# A nanobody against a bacterial TonB C-terminal domain

The target is a bacterial TonB C-terminal domain-containing protein.

Target sequence: MFSDARYDAAYLHNPEPPYPPMSKKMRETGRVTLRVFVLASGSAGKVEIKNSSGFARLDESARTTVLEKWRFVPARRGNENVDAWVNLSVSFNLRS

Starting nanobody, numbered sequentially along the chain: EVQLVESGGGLVQAGGSLRLSCVASGIIVRNNAMAWYRQPPGNERDWVATIVNGVEIYADSVKGRFTVSRDNAKNTLYLQMNSLEPEDTATYYCWDFNNKIWGQGTLVTVSS

Computed backbone of the complex, before any changes:
Amino acid sequence: MFSDARYDAAYLHNPEPPYPPMSKKMRETGRVTLRVFVLASGSAGKVEIKNSSGFARLDESARTTVLEKWRFVPARRGNENVDAWVNLSVSFNLRS
Amino acid sequence: EVQLVESGGGLVQAGGSLRLSCVASGIIVRNNAMAWYRQPPGNERDWVATIVNGVEIYADSVKGRFTVSRDNAKNTLYLQMNSLEPEDTATYYCWDFNNKIWGQGTLVTVSS
């Protein structure tokens, strides 16, 4: 039986990507969709921008944070952890 | 009856080590998301570490010093605590995310 990798369980304690200071100053906002290759170890092996936020600074903050800081429950086939791709989105919003 | 029972706490000098155990009975925990939390005197319970499907995740304050593990044959979760500091003084609890149960806790006191 196959189950997908998970990233959104509260017990993972994944940090929000930092809002880049220049993006706050320039009032850049948006949503980045990432395609993440989740290793059987629970780490991200590769992170690709699937849909850009429209702002490179936001995209890069999301990509690097997920690659370097996020942990995942890996996908499983039967009782074995396996590598698998998962899509996820990160939103950057400002308070007015 | 279903329960989690922690043990291994005690008084230890700063720089020392302790290994805590959490024995589950009445349930099988091998596939569950399990965690250690701690409650310092007069404070809220703080997350320490999670183990799920062999993946270990740590709070920044304990990373590199603490190791969570489990022994499925013994239905037991462990927390190895090294380089202990007075700020690690707390009652340590294990938690089962799947069954939503706490242990009763084990007190760790780190003296300077």

All structures and outcomes below were computed, and none was measured in an experiment.

## CDR2 and the surface around target Y11

Trial 1 was I57V. Relative to the parent, meaning the best design so far, the swap made the predicted interaction neither stronger nor weaker. In the binder's CDR2, I57 rested against target L12 and R71, and valine did the same, so isoleucine's extra carbon seemed to add little. The starting design remained the parent.

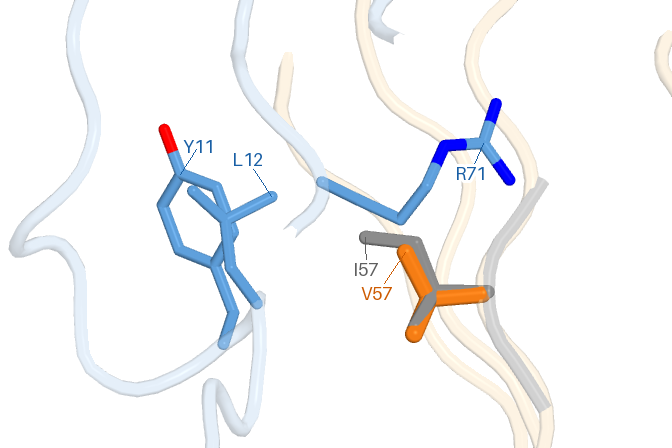
I57V near target Y11, L12 and R71, with the old side chain gray, the new one orange and target residues blue. The close-ups each come from a single predicted structure, whose polar contacts are dashed; the description keeps to bonds found in a majority of the models.

In trial 2, T50F was a large downgrade to predicted binding. T50, in CDR2, lay against target Y11 and hydrogen-bonded to its backbone. With phenylalanine, the binder could not be placed reliably. The ring cannot form that bond and may also have been too bulky.

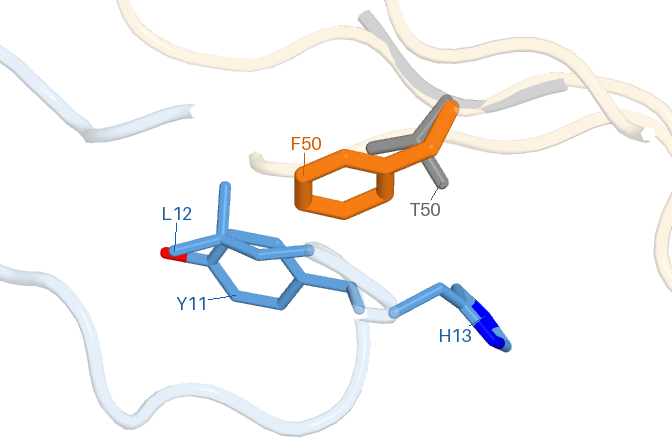
T50F overlaid on the parent's pose, near target Y11, L12 and H13.

The effect of V52I/E56S on computed binding in trial 3 was a steep reduction. In the parent's CDR2, V52 touched target Y11 and V73, while the backbone of E56 hydrogen-bonded to target R71. The variant had no dependable binding arrangement, and this trial alone could not separate the swaps.

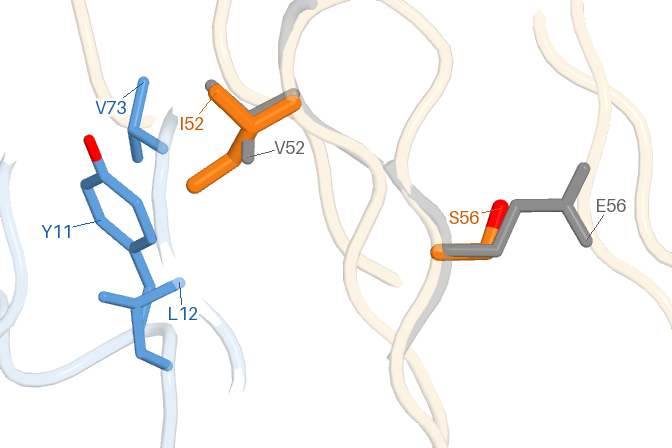
V52I/E56S overlaid on the parent's pose, near target Y11, L12 and V73.

According to the prediction for trial 4, V52W bound far worse than the parent. Valine had fitted against both target Y11 and V73, but tryptophan yielded no convincing complex. The space probably could not accommodate a large double ring.

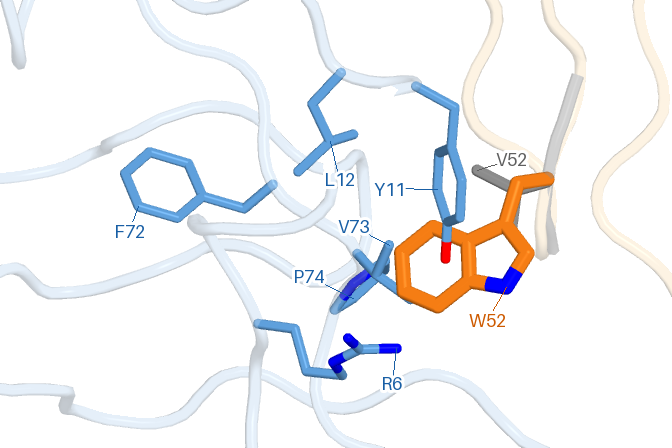
V52W overlaid on the parent's pose, near target Y11, F72, V73 and P74.

For T50M/F97V in trial 5, the predicted binding outlook was strongly negative. Both swaps altered contacts with target Y11: methionine removed T50's hydroxyl, and valine replaced the ring of F97 in CDR3. The binding position became uncertain, and either swap could have been responsible.

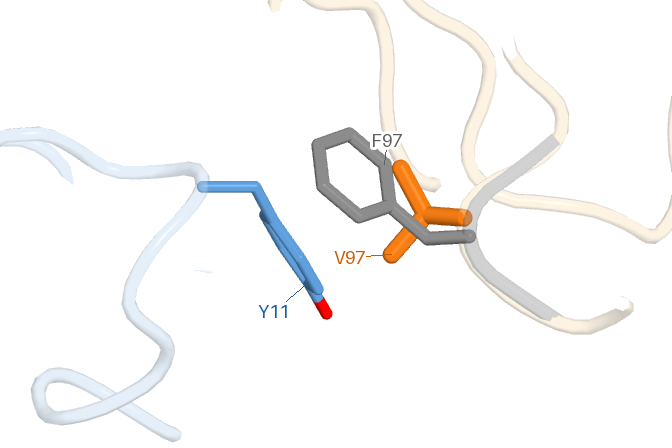
F97V overlaid on the parent's pose, beside target Y11.

## CDR2 along the target loop from R71

Trial 6, N53T/I57K, gave a much worse predicted binder. N53, in CDR2, had leaned on target R76 and hydrogen-bonded through its backbone to target N81. No trustworthy complex emerged. Lysine at 57 may have been repelled by target R71, although neither swap was tested alone.

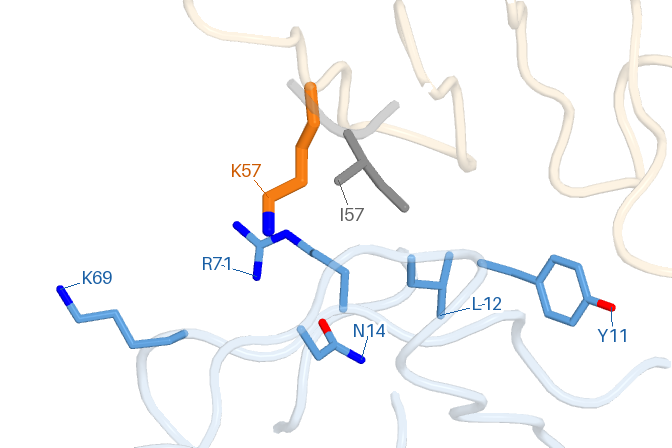
I57K near target Y11, L12, K69 and R71.

In trial 7, V55R made the modelled interaction far weaker than the parent's. V55, in CDR2, had sat against target P74, a natural partner for a small nonpolar group. Arginine left the docking unresolved, perhaps because it was too long and brought positive charge toward a loop that includes target R71.

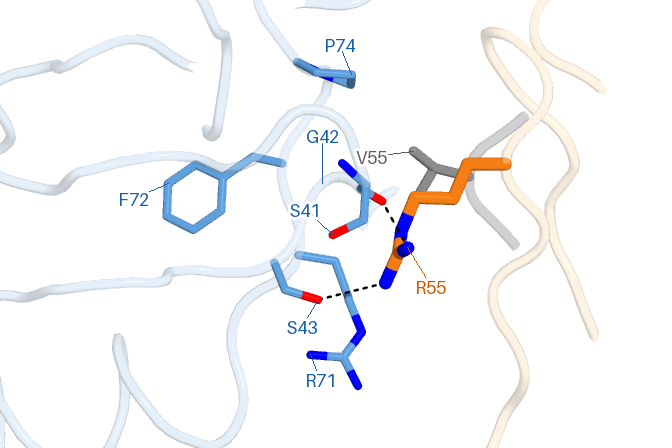
V55R near target S41, G42, R71 and P74.

V52I/I57V, in trial 8, amounted to a major downgrade in predicted binding. The model no longer located the binder with confidence, so the contacts at both positions were in doubt. Because I57V alone had been neutral, suspicion fell on V52I. Even one extra carbon on that branched side chain may have crowded target Y11 and V73.

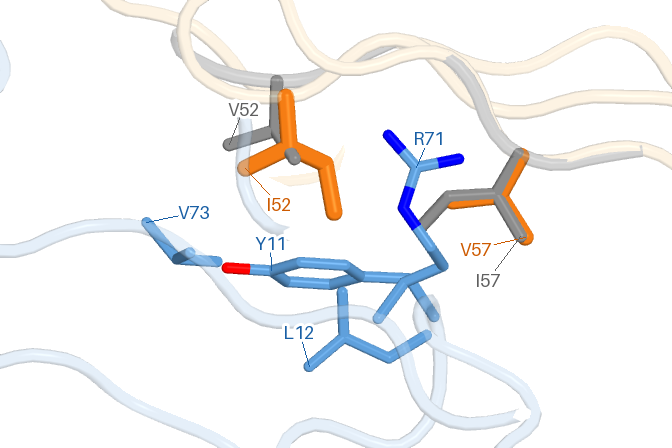
V52I/I57V overlaid on the parent's pose, near target Y11, L12, R71 and V73.

In trial 9, the effect of I57W on computed binding was a clear improvement. Tryptophan gave up isoleucine's contact with target L12, kept R71, reached G42 and hydrogen-bonded to the backbone of F72. Its broad ring and NH donor plausibly suited this stretch of exposed backbone.

The binder also shifted. Its framework residue Y37 now touched and hydrogen-bonded to target H13, and its W47 reached target R71, while E56 lost its backbone bond to R71. The gain may therefore have come partly from the new seating. This variant became the parent.

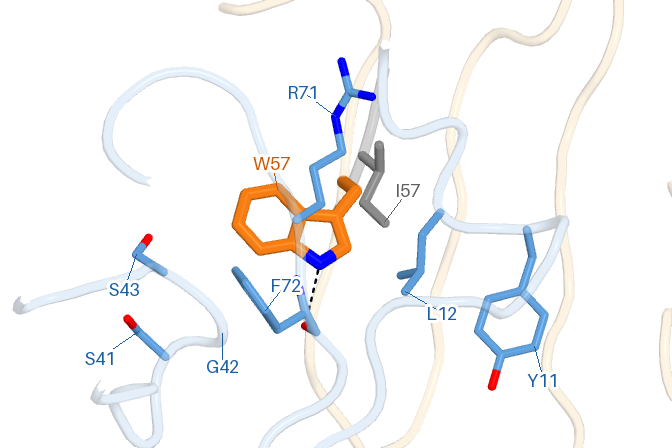
I57W near target L12, G42, R71 and F72.

The prediction for trial 10 had V52I/W57Y binding far worse than the new parent, with no well-defined complex. Tyrosine removed the indole that had bonded to target F72's backbone. However, V52I was already suspect beside target Y11 and V73, so tyrosine could not be judged separately.

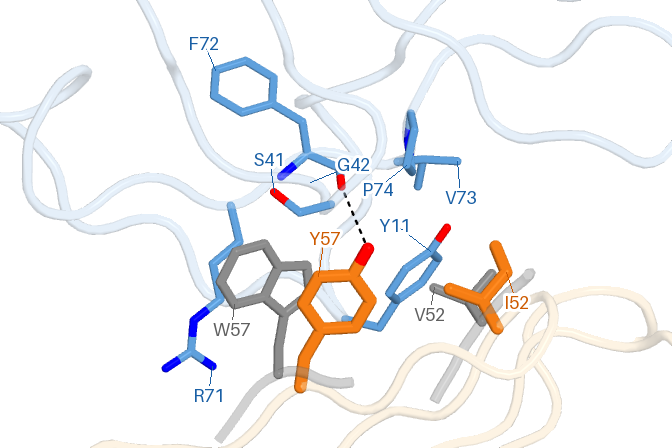
V52I/W57Y near target Y11, R71, F72 and V73.

## The CDR loops at target Y11 and R76

For F97L in trial 11, the computed binding outlook was sharply negative. The parent's F97 lay against target Y11, whereas the leucine variant had no reliable placement. Hydrophobic character alone was evidently not enough at this CDR3 position.

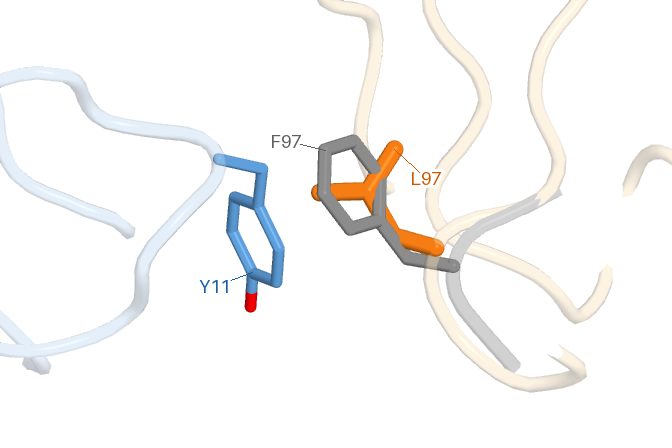
F97L overlaid on the parent's pose, beside target Y11.

Trial 12, N53G, produced a far worse predicted binder. In this parent, N53 touched target V73 and R76 and made its backbone bond to N81. Glycine replaced all of these with a backbone bond to R76, and binder V55 lost a contact with target S41. Removing the side chain probably cost both packing and control of the loop's shape.

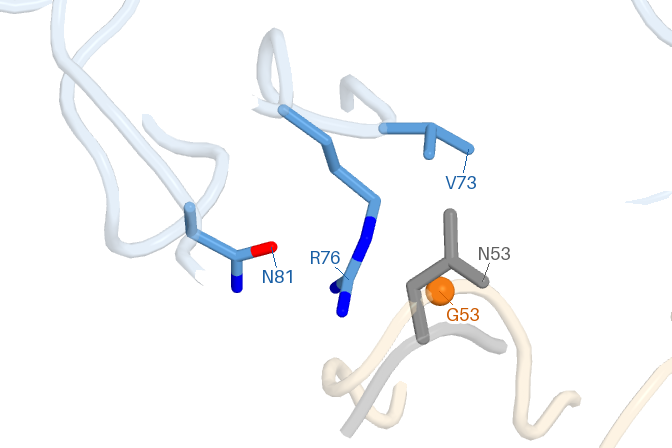
N53G near target V73, R76 and N81.

Relative to the parent, F97V in trial 13 greatly weakened the predicted interaction. As with leucine, exchanging the ring beside target Y11 for a branched aliphatic group left no credible complex. This suggested that F97V could have accounted for the loss in trial 5, leaving T50M's effect unknown.

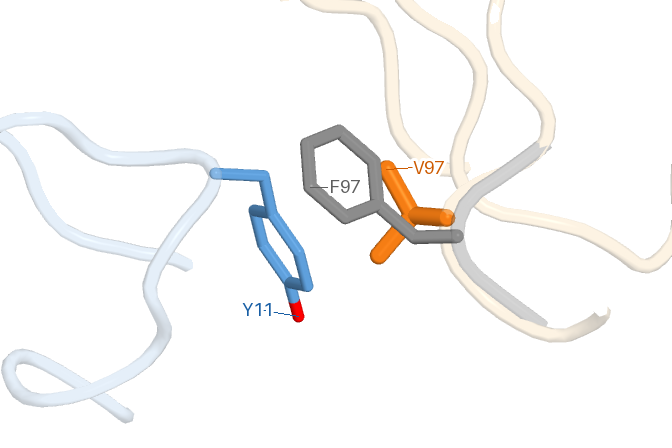
F97V, as a single swap, overlaid on the parent's pose beside target Y11.

In trial 14, V52Y was a downgrade to modelled binding, though milder than the earlier losses involving this position. Tyrosine kept valine's contact with target Y11 but lost V73. Binder W57 left target G42 and picked up Y11, L12 and F72, while binder N53 and V55 lost target V73 and S41, respectively. The loop appeared to make room for the ring at the expense of its overall fit.

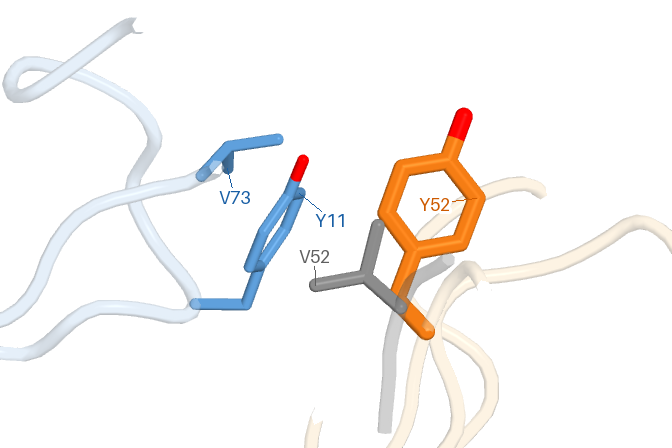
V52Y near target Y11 and V73.

The effect of N53E/V55T on predicted binding in trial 15 was a large reduction. Glutamate might have seemed a good match for target R76, and threonine resembles the valine that touched target S41 and P74. Yet the variant could not be docked convincingly. A longer side chain at 53, added polarity at 55, or both may have disturbed the loop.

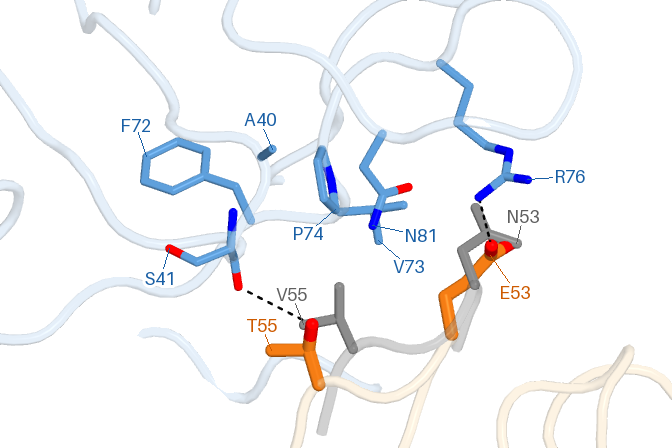
N53E/V55T near target S41, P74, R76 and N81.

In trial 16, the N53H/F97L variant was predicted to bind far worse than the parent. Histidine replaced the amide beside target V73 and R76, leucine replaced the ring beside target Y11, and the binder's position was again uncertain. F97L had done as much alone, so little could be learned about histidine.

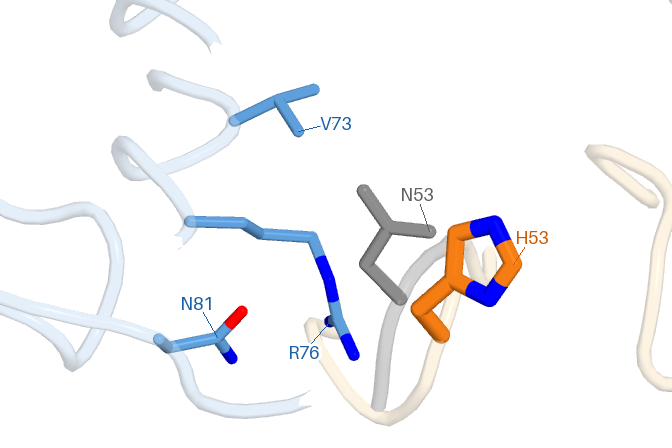
N53H overlaid on the parent's pose, near target V73, R76 and N81.

For R30E/F97D in trial 17, the predicted binding outlook was strongly positive, and the variant became the parent. Position 30, in CDR1, made no lasting target contact before or after. D97 touched target Y11 as phenylalanine had, and binder N53 lost its contact with target V73. These contacts did not explain the gain.

Both swaps made the binder more negative, which may have suited a target rich in arginine and lysine. Neither was tested alone, so neither could take the credit. The pair did show that a ring at 97 was not essential in every setting.

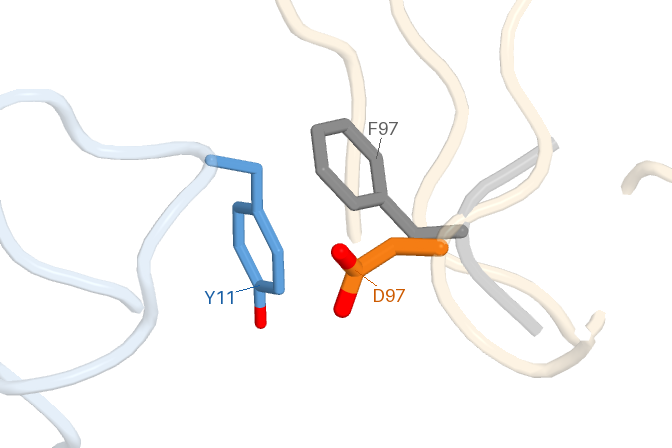
F97D beside target Y11.

## What this target wants

The best design was R30E/I57W/F97D, with a confidently modelled interface and far better predicted binding than the start.

Final sequence: EVQLVESGGGLVQAGGSLRLSCVASGIIVENNAMAWYRQPPGNERDWVATIVNGVEWYADSVKGRFTVSRDNAKNTLYLQMNSLEPEDTATYYCWDDNNKIWGQGTLVTVSS

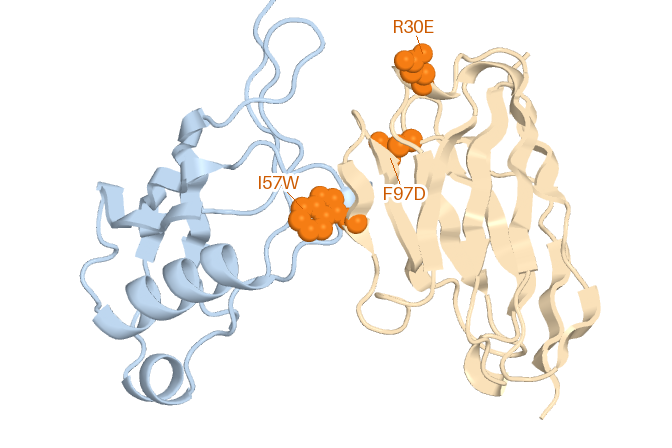
The final complex, with the target pale blue, the binder pale orange and side chains that differ from the start as orange spheres.

The predictions favor surrounding target Y11 with compact side chains: binder A33, T50 with its hydrogen bond to the target backbone, and V52, which also reaches target V73. They favor tryptophan at 57, lying against target G42, S43 and R71 and bonding to the backbone of F72. In that seating, framework Y37 and W47 cover target H13. Elsewhere in CDR2, they favor asparagine at 53 by target R76 and N81, and a small nonpolar valine at 55 by target S41 and P74. At 97, they favor aspartate paired with glutamate at 30.

The swaps to avoid, on these predictions, are a bulky ring at 50, larger residues at 52, glycine at 53, arginine at 55, and leucine or valine at 97. Lysine at 57 and the other replacements at 53 also look unpromising, although they were seen only alongside other swaps.